# Designing a nanobody against bacterial ribonuclease VapC

Target sequence: MTPERVVLDTNIVIDLLKKVPAVVERFLALMEAQTRFLICPLVVAEVYAGAFKREYKDIEALFDLCQRIDMDSDTGRIAGLYANQYGKAYQGISLEDYVLAATARTQRCPLWTHNRKHYPMDDIALLLA

Starting nanobody, numbered sequentially along the chain: QVQLVETGGGLVQPGGSLRLSCTASGFTFSDFLMRWVRQAPGKGLEWLSGILGNDLLKTYADSVKGRFTISRDNAKNTLYLQMNSLQPDDTAVYFCAARGVPRGNSDSPGPRLFYWGQGTQVTVSS

Folding the sequences together gives this model.
């Protein structure tokens, strides 16, 4: 089943920028099936934190293919509650992971990620390669 | 009025090369996923290659990978297919196609924006 909307994790965006063939093929197939990809501010920040200036043109071109969404305080609250709920049982999950999970929940759509084990919550769906 | 016009087809010997062009008008060329597709005599459609963005994202079918190169020039509203090492199995009518895709925050009509060219014949024969 092809989702109507998908939130992108940073690792997927990085693979697209590096032109990883399997990820590019999946991205284009989903776009042709009319999937809309969502980019939250955290992912924008993480991509630029690792970028050289010569890469900015390609980064912006990729982001322009996506819908840039905002993060509100409700999303932040949900991320904090996830961190409180799962933090003892799952020591390797970062606040950034919880923010992405909360974004997928508030957007009511799957999260596309390579890091399945960082998303133990059962109230979001994951898009897997 | 939307038009996609393929040119550059013809007769070529095995091992030869051709460059196909597809000139677009009547829509915002840079916003579309562009594809090359072919149909051999008596056979179904075969999707060969796709390109989104200027040089951003490209894909190829396994049957043409390494031999065919897709490119586009958004300033000229033109899509290209460079075909090398042509073999008799490459004989077909070649079409360009344009599909609207959801991008940015724009309110795109989605799959209803799908345009085809009339095709150009490529014949690989001794």
């Amino acid at each position: 089943m092809t989702p109507e909307r998908v939130v992108l994790d940073t690792n997927i965006v990085i693979d697209l920028l590096k032109k990883v063939p399997a990820v590019v093929e999946r991205f284009l197939a989903l776009m042709e099936a009319q999937t809309r990809f969502l980019i939250c501010p955290l992912v924008v920040a993480e991509v630029y934190a690792g970028a050289f200036k010569r890469e900015y043109k390609d980064i912006e071109a990729l982001f322009d293919l996506c819908q840039r969404i905002d993060m509100d305080s409700d999303t932040g609250r949900i991320a904090g509650l996830y961190a409180n709920q799962y933090g003892k049982a799952y020591q390797g999950i970062s606040l950034e992971d919880y923010v992405l999970a909360a974004t997928a929940r508030t957007q009511r759509c799957p999260l596309w990620t390579h890091n399945r084990k960082h998303y133990p919550m059962d109230d979001i769906a994951l898009l897997l390669a | 009025q939307v038009q996609l016009v393929e040119t550059g087809g013809g007769l070529v010997q095995p091992g030869g090369s051709l460059r196909l062009s597809c000139t677009a008008s009547g829509f915002t060329f840079s916003d579309f996923l562009m594809r090359w597709v072919r149909q051999a005599p008596g056979k179904g459609l075969e999707w060969l290659s796709g390109i989104l963005g200027n040089d951003l994202l490209k894909t190829y079918a396994d049957s043409v990978k390494g031999r065919f190169t897709i490119s586009r020039d958004n300033a000229k509203n033109t899509l290209y297919l460079q075909m090398n090492s042509l073999q008799p199995d490459d004989t077909a009518v070649y079409f360009c196609a344009a599909r609207g895709v959801p991008r940015g925050n724009s309110d795109s009509p989605g799959p209803r924006l799908f345009y085809w060219g009339q095709g150009t014949q490529v014949t690989v024969s001794s």

Every structure and binding outcome here comes from computation, not from experiment.

## 1. R99E

Problem: What does reversing a CDR3 charge with R99E do to the starting baseline?

Solution: The mutant ranks far lower. Binder Arg99 packs against target Glu32 and forms a salt bridge with it, whereas the mutant has no reliable pose. Repulsion between the two glutamates is a likely cause.

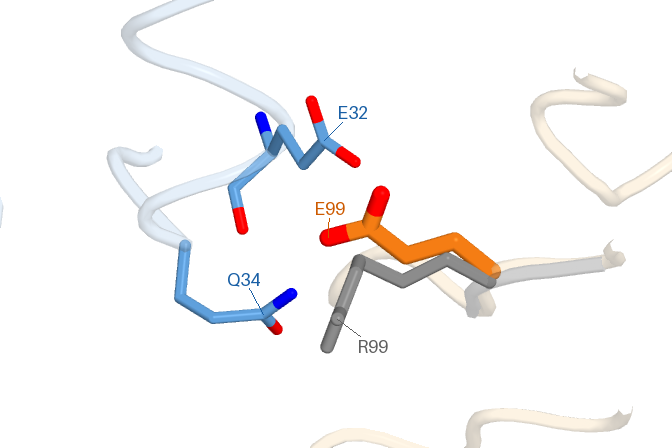
R99E overlaid on the baseline pose, with the old side chain gray, the new one orange, and target Glu32 and Gln34 blue. These views use one predicted model apiece and draw its polar contacts as dashes; the text goes by what most predictions agree on, which may be fewer bonds.

## 2. T59W

Problem: How does T59W in CDR2 fare?

Solution: The calculation strongly disfavors it. Binder Thr59 rests against target Leu28. Tryptophan may be too bulky beside this helix, and the modelled complex becomes uncertain.

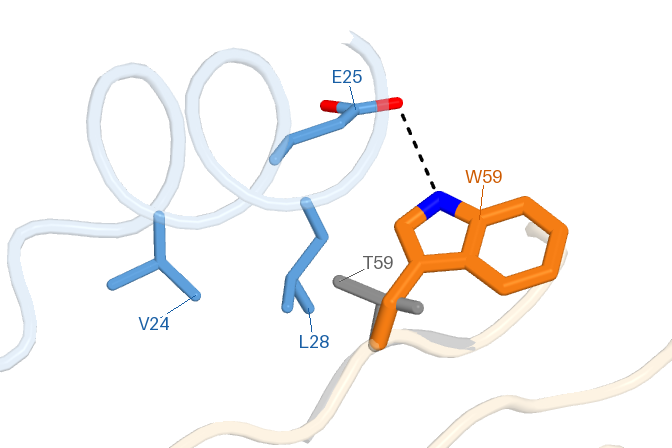
T59W beside target Val24, Glu25 and Leu28.

## 3. L33K and R99K

Problem: What follows from pairing L33K in CDR1 with R99K in CDR3?

Solution: Predicted affinity falls sharply. In the baseline, Leu33 grazes target Leu28 and Arg99 pairs with target Glu32. The mutant cannot be placed confidently, and neither lysine can be blamed separately.

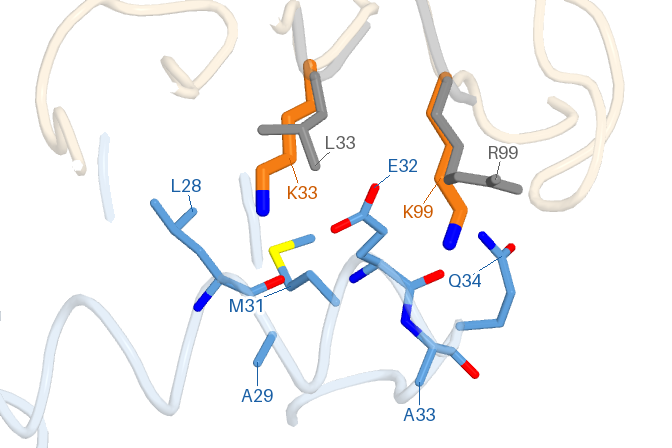
L33K and R99K overlaid on the baseline pose, near target Leu28, Met31 and Glu32.

## 4. N105G and G110S

Problem: Where does a CDR3 mutant carrying N105G and G110S rank?

Solution: It ranks lower. Binder Asn105 only brushes target Arg36, Gln67 and Arg68, as binder Gly110 does target Gln34. Such light contacts do not explain why the pose becomes uncertain; moving a glycine may alter the loop's shape.

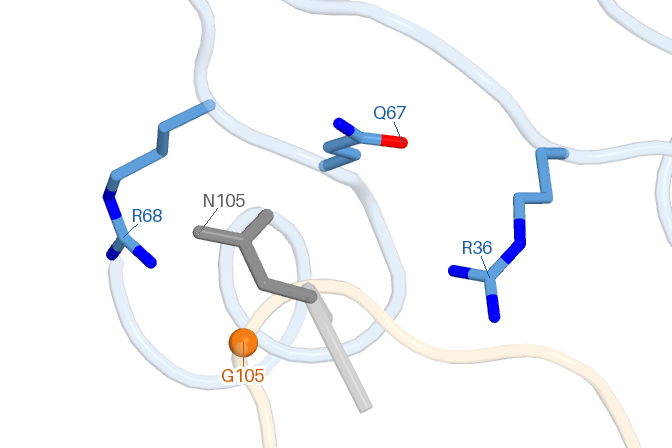
N105G beside target Arg36, Gln67 and Arg68.

## 5. P102E

Problem: What is the effect of P102E in CDR3?

Solution: The predicted effect is strongly negative. Binder Pro102 lies against target Gln34, and with glutamate no dependable pose emerges. Proline's ring may both supply packing and brace the loop.

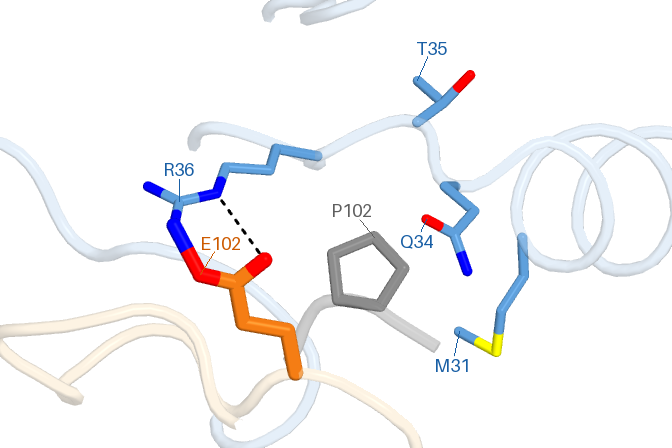
P102E with target Met31, Gln34, Thr35 and Arg36.

## 6. L57D and V101L

Problem: How do L57D in CDR2 and V101L in CDR3 perform together?

Solution: They are predicted to be highly damaging. Binder Leu57 sits against target Val24, Phe27 and Leu28, and binder Val101 against target Met31. The mutant's placement is unresolved. Burying aspartate on this hydrophobic surface is probably costly, though V101L may contribute.

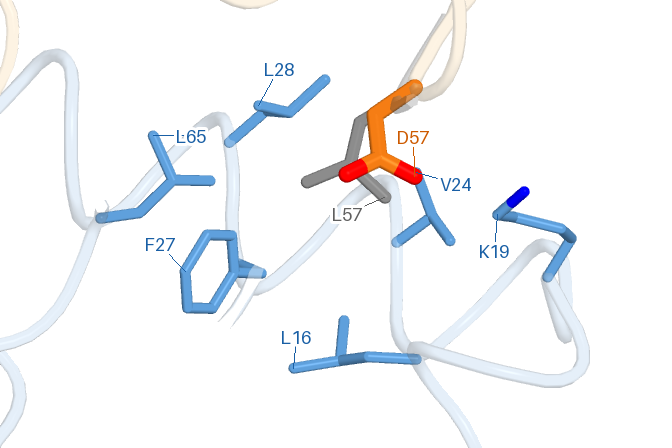
L57D overlaid on the baseline pose, near target Val24, Phe27 and Leu28.

## 7. R99H and N105Y

Problem: What happens when CDR3 receives R99H and N105Y?

Solution: This mutant ranks far below the baseline. Rings replace the arginine paired with target Glu32 and the asparagine skimming target Arg36, Gln67 and Arg68. Without a trustworthy pose, their new contacts are unknown.

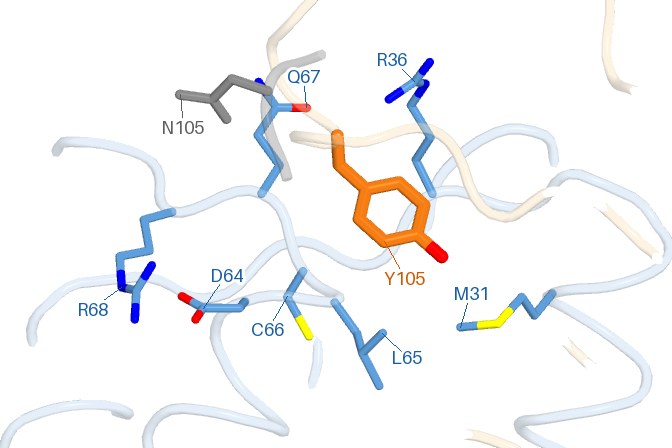
N105Y near target Arg36, Gln67 and Arg68.

## 8. R103Q and G104L

Problem: How does the calculation treat R103Q with G104L in CDR3?

Solution: The pair is heavily disfavored. Binder Arg103 leans on target Leu65, while the Gly104 backbone hydrogen-bonds to target Arg36 and the backbones of Asp64 and Cys66. The mutant finds no convincing pose. Leucine may obstruct the close approach glycine allows, but neither substitution is tested alone.

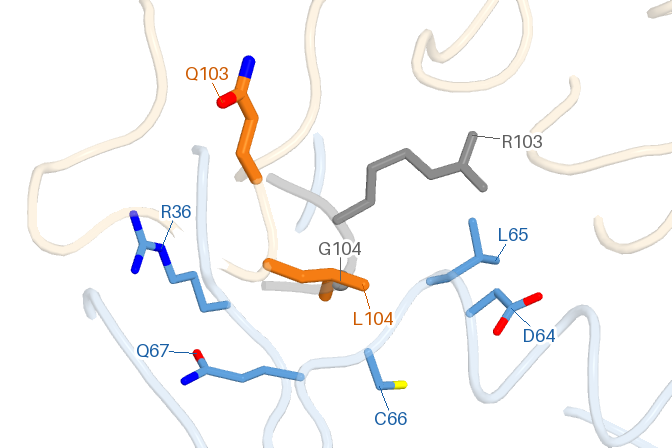
R103Q and G104L with target Arg36, Asp64, Leu65 and Cys66.

## 9. R99H

Problem: What does R99H do by itself?

Solution: Predicted affinity falls. Histidine, shorter than arginine and mostly neutral, probably complements target Glu32 poorly, and the pose is uncertain. The drop is smaller than in mutant 7, suggesting that N105Y adds a penalty there.

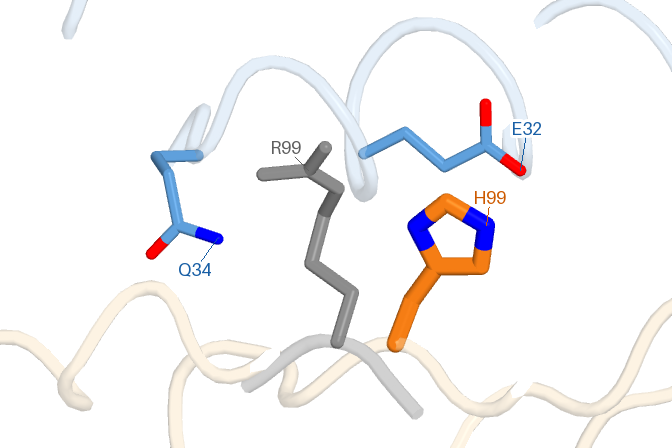
R99H beside target Glu32 and Gln34.

## 10. K58T and G110E

Problem: What comes of combining K58T in CDR2 with G110E in CDR3?

Solution: The mutant ranks higher and becomes the baseline. Thr58, like the lysine, only brushes target Val24 and Leu28, while Glu110 gives up glycine's faint contact with target Gln34.

Nearby, the binder's Pro111 backbone gains a hydrogen bond to Gln34. Binder Leu56 loses its packing against target Leu65, and binder Ser106 its backbone bond to target Arg36. The benefit may be indirect and cannot be assigned to either substitution.

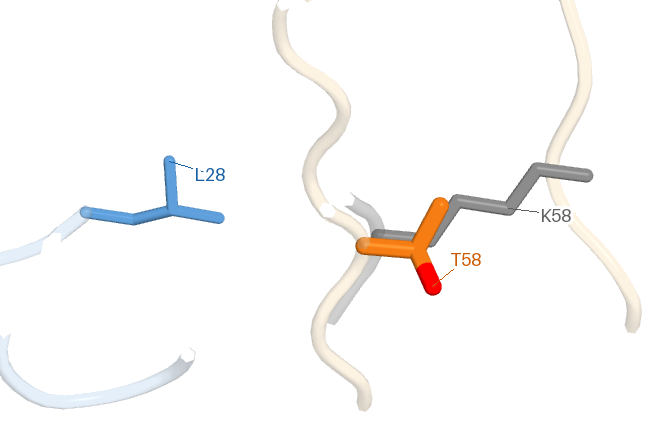
K58T beside target Leu28.

## 11. R35L and L56E

Problem: How does this baseline respond to R35L in CDR1 and L56E in CDR2?

Solution: Predicted affinity falls steeply. Binder Arg35 forms a salt bridge with target Glu32. Binder Leu56 packs against target Asp58, Ala61 and Leu62, and its backbone bonds to Lys19. Removing the bridge, bringing an acid near Asp58, or both could explain the mutant's unsettled pose.

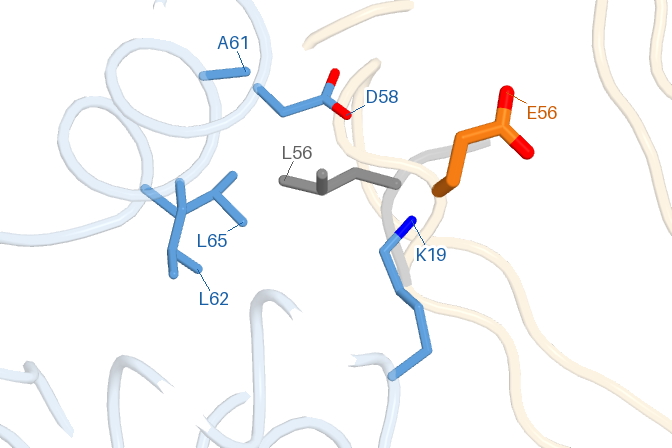
L56E overlaid on the baseline pose, near target Lys19, Asp58, Ala61 and Leu62.

## 12. L33I

Problem: What difference does L33I make in CDR1?

Solution: It is predicted to be severely damaging. Binder Leu33 now packs against target Leu28, but its isomer yields no reliable complex. Since both are hydrophobic, isoleucine's branching next to the backbone may be the difficulty.

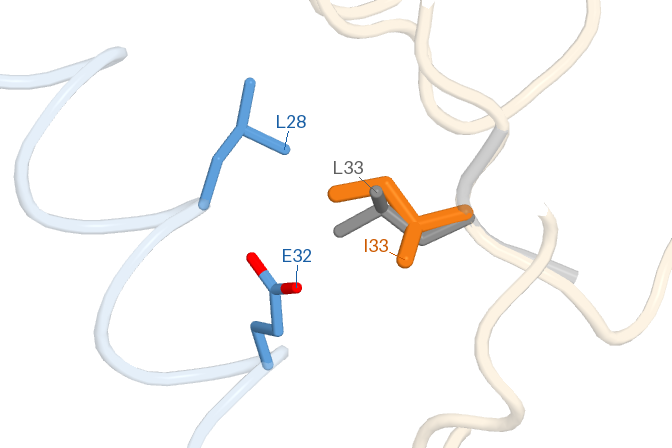
L33I with target Leu28 and Glu32.

## 13. P111A

Problem: How does P111A in CDR3 compare with the baseline?

Solution: The calculation favors it, and it is carried forward. Alanine keeps the backbone hydrogen bond to target Gln34. Binder Leu33 gains packing against target Glu32, and binder Ser106 recovers its bond to target Arg36. Releasing proline's constraint may let the loop settle better.

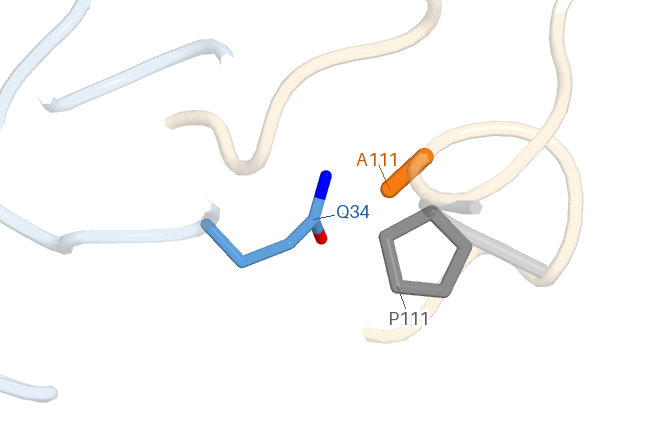
P111A beside target Gln34.

## 14. L52A

Problem: What is the outcome of L52A in CDR2?

Solution: Predicted affinity rises sharply, making this the baseline. Binder Leu52 contacts target Leu28, Met31 and Leu65, and alanine keeps the latter two. Binder Leu33 now reaches Met31, while binder Asn54 packs against Leu65 and hydrogen-bonds to the backbone of target Ala61.

In exchange, binder Leu57 stops packing against Leu28, and binder Gly104 and Ala111 lose backbone bonds to Leu65 and Gln34, respectively. The smaller side chain plausibly lets its neighbours sit closer to the target helices.

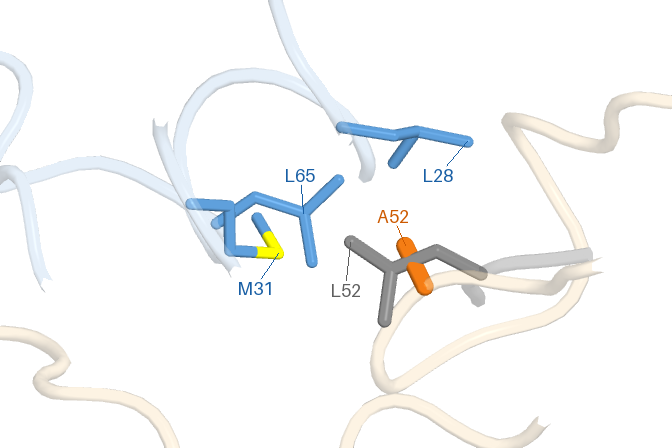
L52A with target Leu28, Met31 and Leu65.

## 15. R99K and D107P

Problem: Where do R99K and D107P, both in CDR3, leave the design?

Solution: It ranks much lower. Binder Arg99 bridges to target Glu32, whereas Asp107 has no lasting target contact. The mutant's pose is indeterminate. Proline might distort the loop, but this pair alone cannot separate the causes.

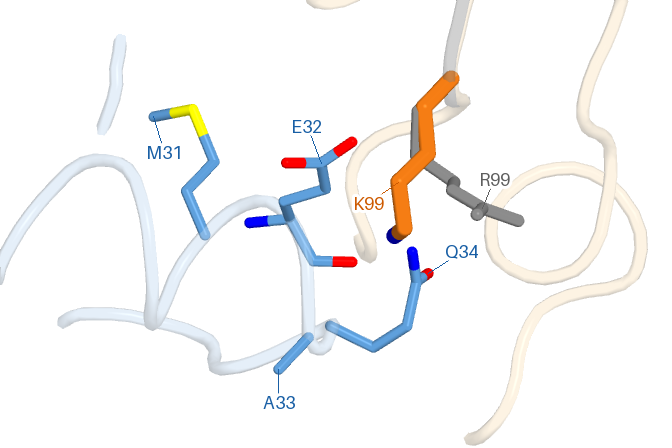
R99K overlaid on the baseline pose, near target Glu32 and Gln34.

## 16. R99K and R112G

Problem: What if R99K is instead paired with R112G in CDR3?

Solution: The pair is predicted to be tolerated, ranking about level with the baseline, which is retained. Lys99 loses the salt bridge and only grazes target Glu32 and Gln34. Gly112 keeps the backbone bond to Gln34 without arginine's packing, and binder Leu57 loses its packing against target Leu65.

The bridge from position 99 thus appears dispensable here. Either D107P drives the fall in mutant 15, or R112G compensates for R99K.

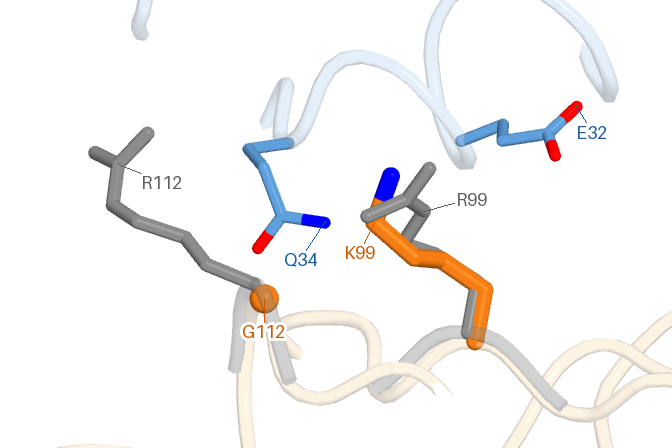
R99K and R112G beside target Glu32 and Gln34.

## What the predictions favor

The best design is mutant 14, carrying L52A, K58T, G110E and P111A. It ranks far above the start and has a confidently predicted interface.

Final sequence: QVQLVETGGGLVQPGGSLRLSCTASGFTFSDFLMRWVRQAPGKGLEWLSGIAGNDLLTTYADSVKGRFTISRDNAKNTLYLQMNSLQPDDTAVYFCAARGVPRGNSDSPEARLFYWGQGTQVTVSS

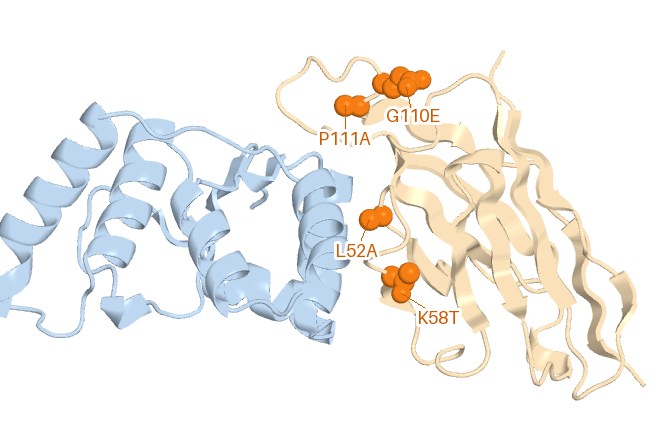
The final complex, with the target pale blue, the binder pale orange and the substituted side chains as orange spheres.

The predictions favor closely fitted, largely hydrophobic side chains over the target's helices, around Leu28, Met31, Leu62 and Leu65. Binder Leu33, Leu56, Leu57, Thr59 and Val101 provide this cover, with a small alanine at 52 and a hydrogen bond from Asn54.

Target Glu32 is best met by positive charge, supplied by binder Arg35 and Arg99, although lysine at 99 is tolerated alongside R112G. Target Gln34 and Arg36 take backbone hydrogen bonds from binder Gly100, Gly104, Ser106 and Arg112, with Pro102 packed beside them.

The calculations argue against glutamate or histidine at binder position 99, tryptophan at 59, isoleucine at 33 and glutamate at 102. Less certainly, because the evidence comes from paired substitutions, they also discourage acids at 56 and 57 and bulk at 104 and 105.